Fitting a nanobody to a helix and a strand edge

How can a binder cover oily side chains, satisfy exposed backbone and accommodate acidic groups, all in one small patch? That is the problem at this site on a putative bacterial pterin-4-alpha-carbinolamine dehydratase, where a helix lies beside a strand and a short loop. The structures and effects described here come from a structural model, so they are likely but unverified predictions.

Target sequence: MSPLSFQELESELKQLNGWTIENGKLHRAYQFPSFVEAFGFMSSLALVSEALGHHPEWFNVYNRVTIDLTTHDAGGITSKDIEWARKANQLEQFP

Starting nanobody: QVQLQESGGGLVQAGGSLRLSCAASGRGFSDYDMGWFRQAPGKEREFVATIFRSGLIIYYTDSVKGRFTISRDNAKNTVYLQMNSLKPDDTAVYYCAAIREPEKWPLEESEVDYWGQGTQVTVSS

Predicted structure:
Amino acid sequence: MSPLSFQELESELKQLNGWTIENGKLHRAYQFPSFVEAFGFMSSLALVSEALGHHPEWFNVYNRVTIDLTTHDAGGITSKDIEWARKANQLEQFP
Amino acid sequence: QVQLQESGGGLVQAGGSLRLSCAASGRGFSDYDMGWFRQAPGKEREFVATIFRSGLIIYYTDSVKGRFTISRDNAKNTVYLQMNSLKPDDTAVYYCAAIREPEKWPLEESEVDYWGQGTQVTVSS
Repeated sequence: MSPLSFQELESELKQLNGWTIENGKLHRAYQFPSFVEAFGFMSSLALVSEALGHHPEWFNVYNRVTIDLTTHDAGGITSKDIEWARKANQLEQFP
Repeated sequence: QVQLQESGGGLVQAGGSLRLSCAASGRGFSDYDMGWFRQAPGKEREFVATIFRSGLIIYYTDSVKGRFTISRDNAKNTVYLQMNSLKPDDTAVYYCAAIREPEKWPLEESEVDYWGQGTQVTVSS
């Protein structure tokens, strides 16, 4: 699987509200009203990650969650990272 | 076809902050990816930061990550570099760069289509 080109990434990012690319990884930071909501969001995405066979690099402090996505075997961002980000946005849309 | 003019350089004490601006004249600023490079005395010009035309893809060199923030305002044809927690090692001439067709990741000096004239940043200890 090959990394997406700059043009493909720009196109995909237009469809992924709230996501950016920082230093070669697909990036988003979330802030929730509480720890329970942050952890619940992460718990739901843990199930998504297992279903997709693709897992994020992420960090949680209290009500904040920071997510970075890359495909290590490909050396960049692939459609797997994009699909994960899309699923995250879908979950946010239906809290 | 784009002309770049940097401003905001100067002398600042270590730990201080500066904000560099790069005003672009000419047409099509929104079609360029923008970046900052710097050249310390006796060294080669090195990459500092870049921001793609959408504002959604950003890169920093490791030594400035967490301290510098690049941003752009396409309505004002301007790119900015906010430099916080400045160190003497940040002393350099800072150059604005415009790139129309990037081919490599991360960006290299050879991909730059237009350069500014540079602005001196001096960080005293």

Residues are numbered sequentially along each chain, with no antibody scheme. The target's helix presents Phe6, Leu9, Glu10 and Leu13, its strand runs from Thr20 to Glu22, and Asn23 and Gly24 follow in the loop. The nanobody approaches mainly through CDR2, one of its binding loops. Each mutant is made from and compared with the working design, the best one so far.

1. Q: What does W105Y, in the binder's CDR3, do? A: Predicted binding is about the same, so Trp105 stays. Tryptophan rests against the target's Phe6, while the smaller tyrosine finds no lasting contact. The binder's Tyr59 also leaves the target's Gly24, but binder Asp33 no longer sits near the like-charged target Glu10, so the changes may offset each other.

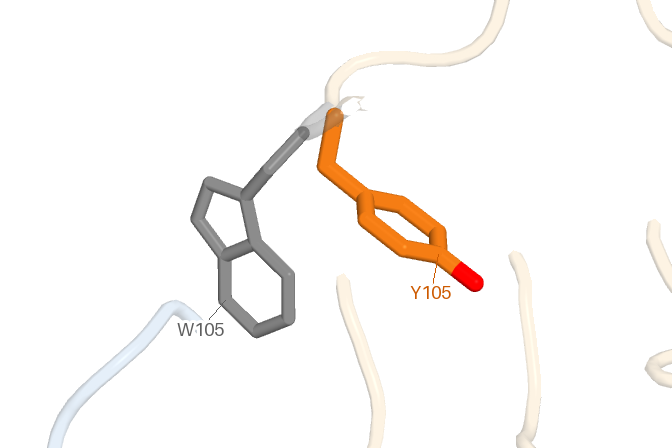
W105Y with the old binder laid onto the new pose, the old side chain gray and the new one orange; target residues, blue in these close-ups, are too distant to be drawn here. Each close-up shows one of several predicted models, with close polar atoms joined by dashes; some don't hold up in repeat predictions, and the text doesn't count them.

2. Q: How does P102V, also in CDR3, fare? A: The mutant is predicted to bind more tightly and becomes the working design. Proline only grazes the target's Phe6, whereas valine settles against it. The binder's Tyr59 now reaches Phe6 too, and its Asp33 is no longer close to the target's Glu10. A branched hydrocarbon suits an aromatic face, so better cover of Phe6 is a plausible cause.

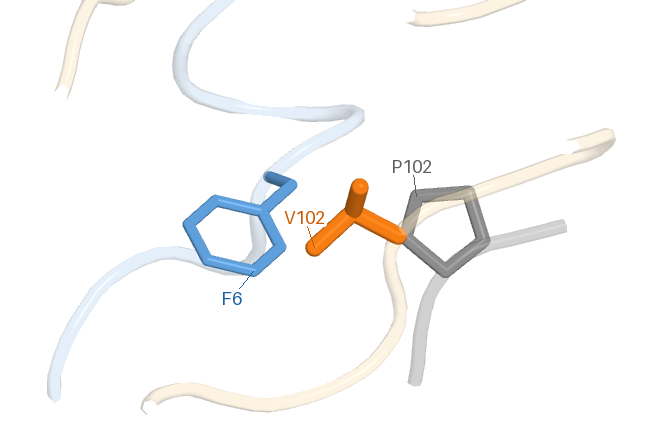
P102V beside the target's Phe6.

3. Q: What follows from L56E in CDR2? A: Predicted binding is far weaker, and Leu56 stays. Leucine lies against the target's Leu13 while its backbone hydrogen-bonds to that of the target's Ile21. With glutamate, the model cannot place the binder reliably. A charge is probably costly here, where it would have to shed water beside a hydrocarbon.

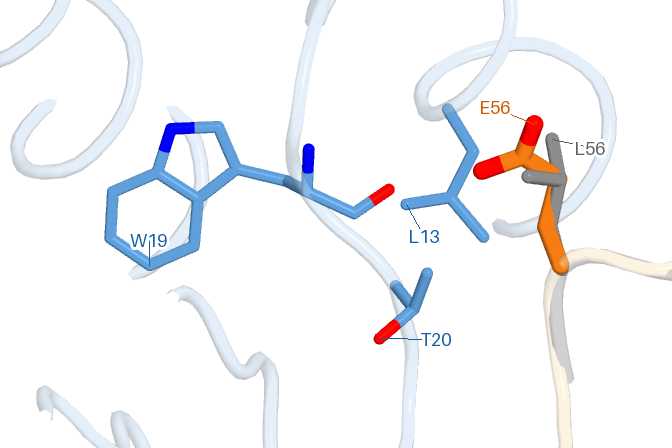
L56E laid onto the earlier design's pose, with the target's Leu13, Trp19 and Thr20.

4. Q: And L56F at the same position? A: This mutant is predicted to bind worse and is set aside. Phenylalanine keeps the Leu13 contact and the backbone bond, and also reaches the target's Lys14. However, binder Ile57 loses Leu13, and binder Tyr59 loses Phe6 and Gly24. The ring may fit less well than leucine despite being just as nonpolar.

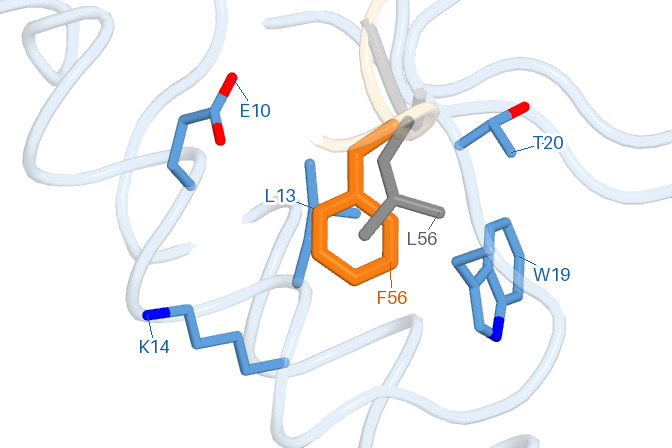
L56F with the target's Glu10, Leu13, Lys14, Trp19 and Thr20.

5. Q: What happens with I57Y, the next residue along CDR2? A: The mutant is predicted to bind much more weakly, so Ile57 remains. Isoleucine nestles among the target's Glu10, Leu13 and Ile21, bridging helix and strand. Tyrosine yields no dependable model of the complex, perhaps because its long, flat ring does not match that space.

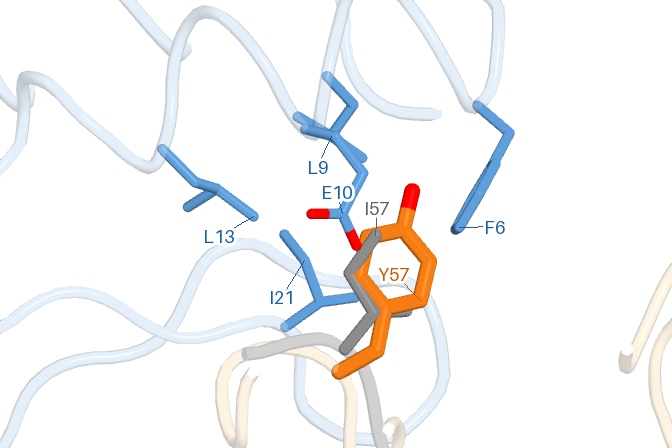
I57Y with the target's Phe6, Leu9, Glu10, Leu13 and Ile21.

6. Q: What is the effect of S54D in CDR2? A: Predicted binding is far worse, and the edit is dropped. Serine hydrogen-bonds to the target's Glu10. Aspartate holds no stable contact, and the binder's Ile57 loses Glu10 as well. The likely reason is that a hydroxyl can donate a hydrogen bond to a carboxylate, whereas another carboxylate repels it.

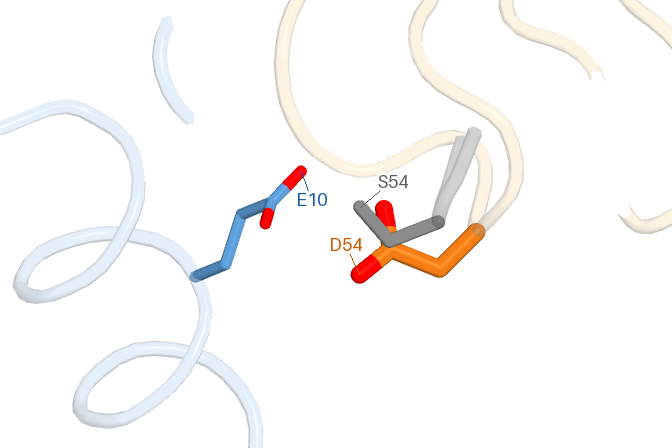
S54D with the target's Glu10.

7. Q: How does the binder respond to F52W in CDR2? A: It is predicted to bind far more weakly, so Phe52 stays. Either ring lies against the target's Phe6, but with tryptophan the binder's Ile57 loses Glu10 and Leu13, and its Tyr59 loses Phe6. The larger ring may hold its neighbours away from the helix.

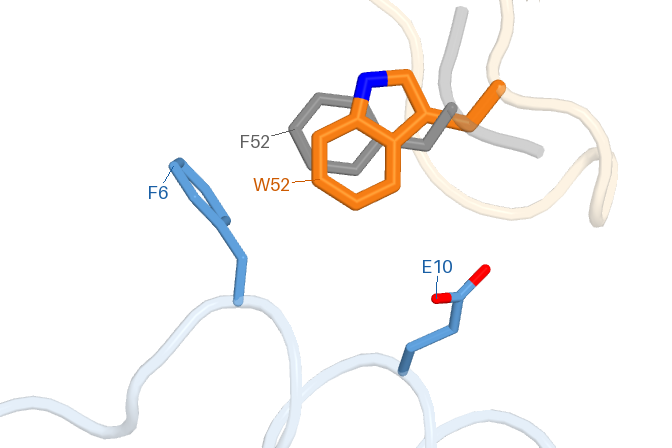
F52W with the target's Phe6 and Glu10.

8. Q: What does L56N do in CDR2? A: The model predicts weaker binding, and leucine is kept. Asparagine preserves the contact with the target's Leu13 and the backbone bond to Ile21, although binder Tyr59 slips off the target's Phe6. A polar amide is presumably a poorer partner for Leu13, even when it touches.

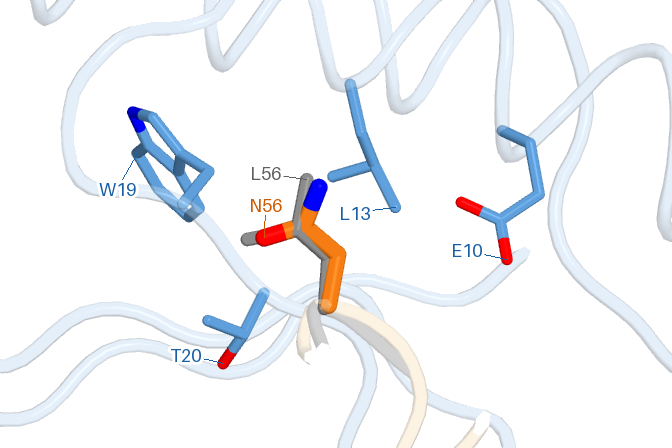
L56N with the target's Glu10, Leu13, Trp19 and Thr20.

9. Q: What comes of I57V in CDR2? A: The mutant is predicted to bind far worse and is not kept. Valine is only one carbon shorter, yet the arrangement in which isoleucine meets the target's Glu10, Leu13 and Ile21 gives way to an uncertain one. Together with the tyrosine result, this suggests a space that needs a close match in size and shape.

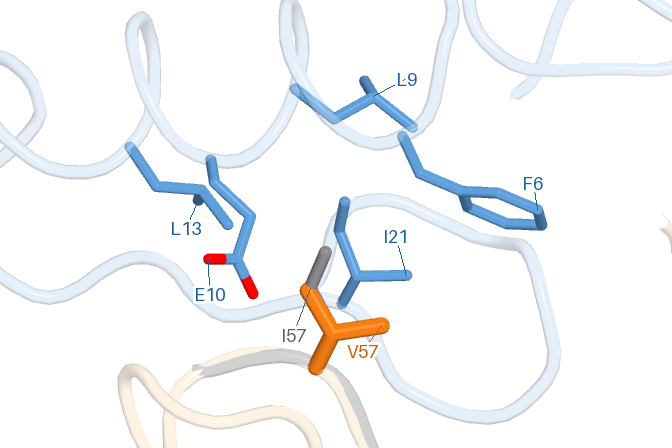
I57V with the target's Phe6, Leu9, Glu10, Leu13 and Ile21.

10. Q: How does Y59V, further along CDR2, turn out? A: Much weaker binding is predicted, so Tyr59 stays. Tyrosine spans the target's Phe6, Asn23 and Gly24, and with valine the model settles on no trustworthy position for the binder. A short, branched side chain probably cannot replace the ring's broad surface.

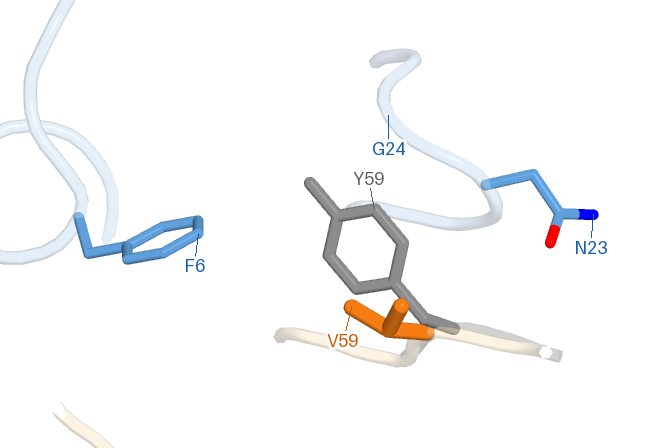
Y59V with the target's Phe6, Asn23 and Gly24.

11. Q: What about I58R in CDR2? A: This mutant is predicted to bind better and is the new working design. Isoleucine contributes through backbone hydrogen bonds with the target's Ile21 and Asn23. Arginine keeps these, lies along the target's Glu22 and forms a salt bridge with it. The gain probably comes from giving that acidic side chain a positive partner while leaving the backbone pairing intact.

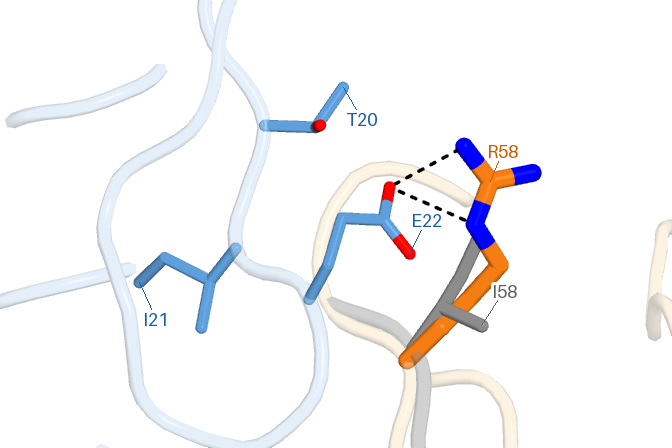
I58R with the target's Thr20, Ile21 and Glu22.

12. Q: What does E101L do in CDR3? A: Predicted binding hardly changes, and Glu101 is retained. Glutamate has no lasting contact with the target, and leucine only brushes its Gln7. A nonpolar side chain seems to offer little when it has so little to cover.

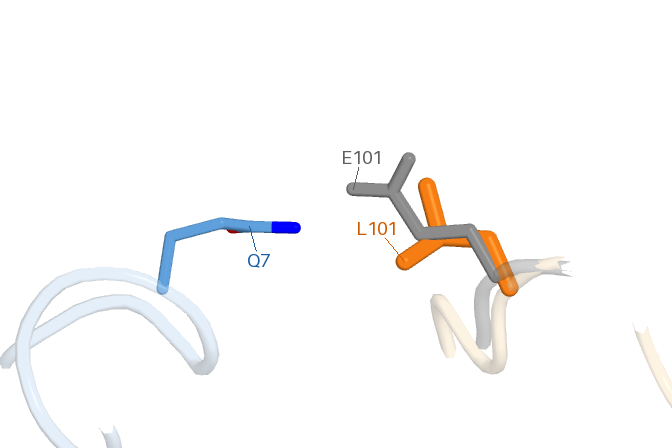
E101L with the target's Gln7.

13. Q: How does P106E fare in the same loop? A: The mutant is predicted to bind more tightly and takes over as the working design. Neither proline nor glutamate is in sustained contact with the target. Next door, however, the binder's Trp105 gains contacts with the target's Phe6, Leu9 and Ile21, while its Tyr59 leaves Gly24. Replacing the rigid proline may let CDR3 seat the tryptophan on this nonpolar patch, though a role for the new charge cannot be excluded.

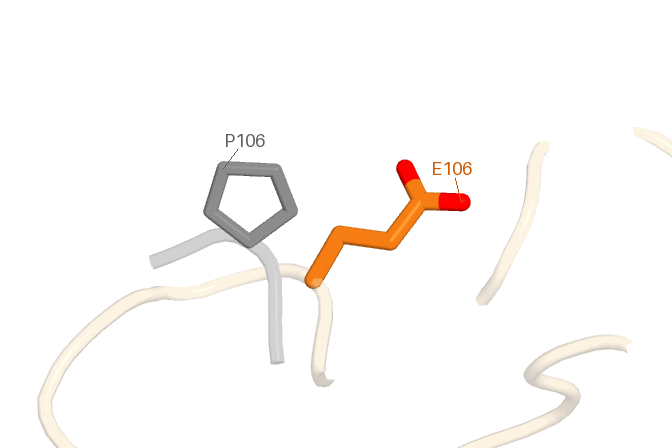
P106E, with no target residue near enough to be drawn.

14. Q: What follows from V102I in CDR3? A: The mutant is predicted to bind about as well, so Val102 stays. Both side chains rest against the target's Phe6. Valine apparently covers what is within reach, leaving little for an extra carbon to add.

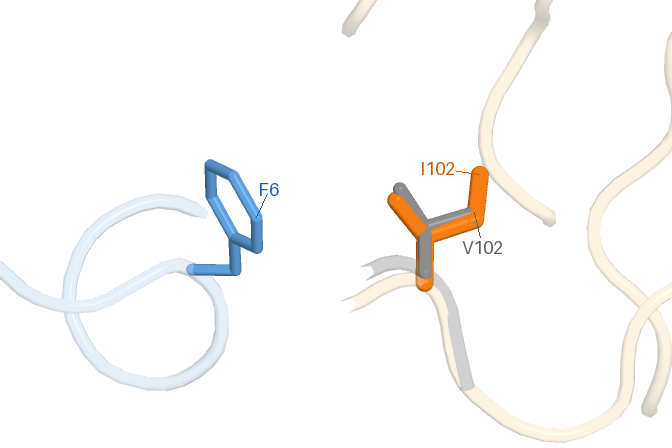
V102I beside the target's Phe6.

15. Q: What is the effect of Y59R in CDR2? A: The mutant is predicted to bind much worse, and Tyr59 is kept. In the current working design, tyrosine lies against the target's Asn23, which arginine only skims. Since valine also does poorly here, the flat ring seems to supply something that neither a short hydrocarbon nor a long, charged chain can.

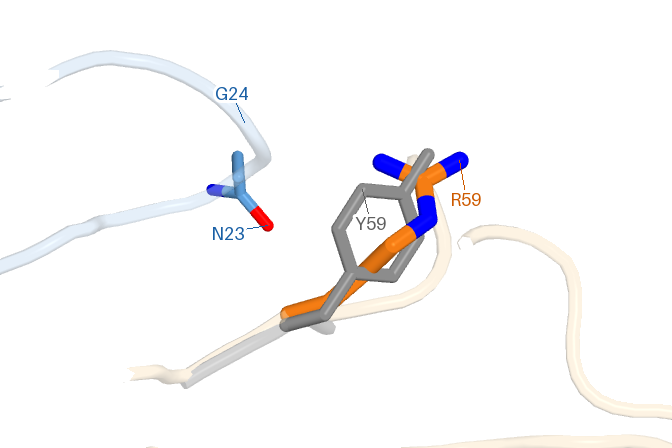
Y59R with the target's Asn23 and Gly24.

16. Q: What happens with F52Y in CDR2? A: Predicted binding is weaker, so Phe52 remains. Phenylalanine now touches the target's Phe6 and Glu10, and tyrosine does the same, so the contacts do not explain the loss. Given the tryptophan result, there may be little room for anything larger.

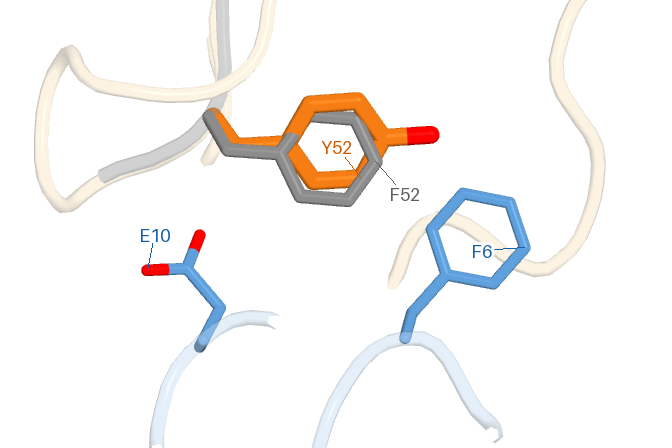
F52Y with the target's Phe6 and Glu10.

17. Q: How does L56F fare now that the binder carries Arg58 and Glu106? A: It is again predicted to bind worse and is set aside. The ring keeps the target's Leu13 and adds Lys14, and the backbone bond to Ile21 holds. This time no neighbouring contacts are lost, so the earlier losses cannot be the whole explanation, and the cause remains unclear.

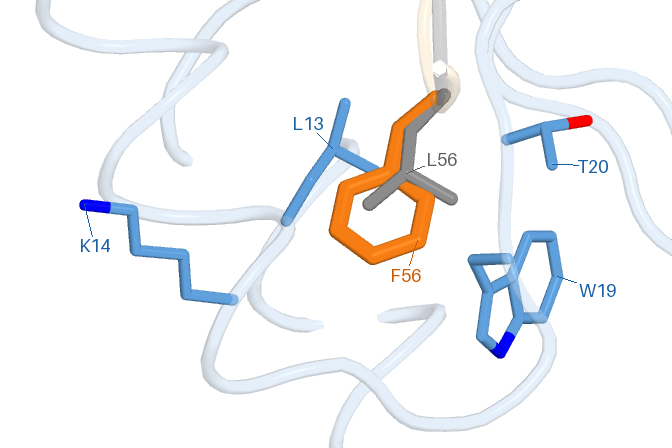
L56F with the target's Glu10, Leu13, Lys14, Trp19 and Thr20.

18. Q: And L56E in this same working design? A: Far weaker binding is predicted once more, and Leu56 stays. Where leucine holds the target's Leu13 and pairs with the backbone of Ile21, glutamate leaves the binder's placement uncertain. The gains elsewhere do not appear to offset a charge beside this nonpolar surface.

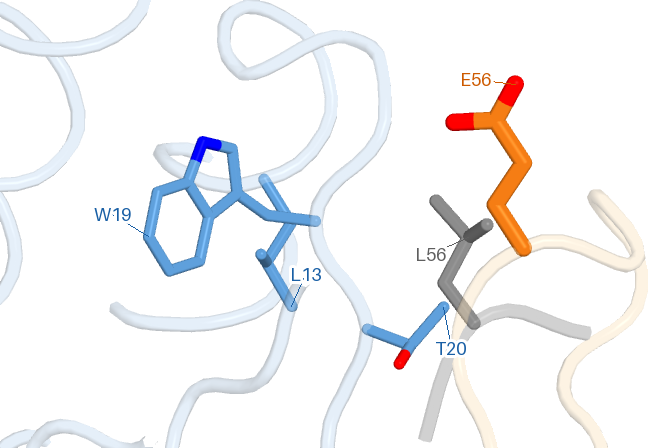
L56E laid onto the earlier design's pose, with the target's Leu13, Trp19 and Thr20.

19. Q: What does E103S do in CDR3? A: Predicted binding is essentially unchanged, so the working design keeps Glu103. Glutamate and serine each make only glancing contact with the target's Phe6, which suggests that this side chain matters little to the interface.

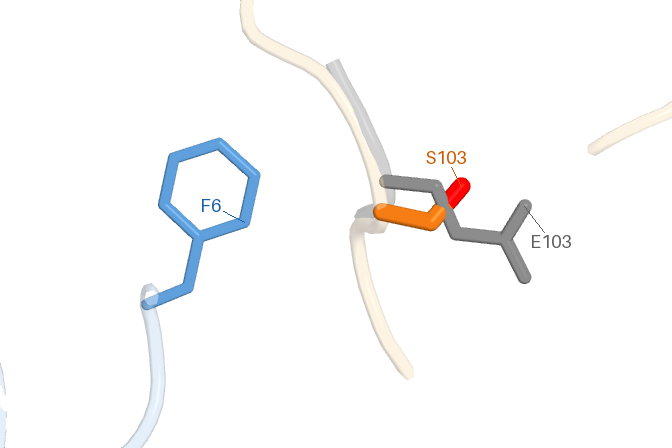
E103S with the target's Phe6.

The best design overall carries P102V, I58R and P106E. It is predicted to bind far better than the starting nanobody, and its interface is modelled with confidence.

Final nanobody: QVQLQESGGGLVQAGGSLRLSCAASGRGFSDYDMGWFRQAPGKEREFVATIFRSGLIRYYTDSVKGRFTISRDNAKNTVYLQMNSLKPDDTAVYYCAAIREVEKWELEESEVDYWGQGTQVTVSS

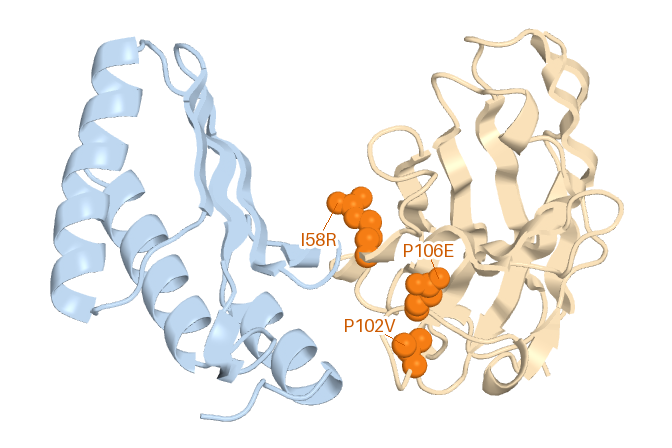
The whole final complex, with the target pale blue, the binder pale orange and the side chains that differ from the start shown as orange spheres.

What does this target want from a binder? The predictions favor closely fitted nonpolar cover for its helix and the adjoining Ile21. The binder's Phe52 and a branched hydrocarbon at 102, valine or isoleucine, meet the target's Phe6. Binder Leu56 covers Leu13, and binder Ile57 fits between helix and strand. The binder's Trp105 spreads over Phe6, Leu9, Ile21 and Gly24, with glutamate favored over proline beside it at 106.

Along the target's strand and loop, the predictions favor backbone pairing from binder positions 56 and 58, with the ring of binder Tyr59 against Asn23. The framework's Tyr60 and Lys65 also meet Asn23. The target's acidic residues suit complementary partners: a hydrogen-bond donor, Ser54, for Glu10, and a positive side chain, Arg58, for Glu22.

In the binder, the predictions argue against an acid at 54, a charged, polar or aromatic replacement for Leu56, a larger ring at 52, a bigger or smaller residue at 57, and loss of the ring at 59. The edits tried at 101 and 103 make little predicted difference, so the fit of CDR2 and the cover of the target's Phe6 deserve the most care.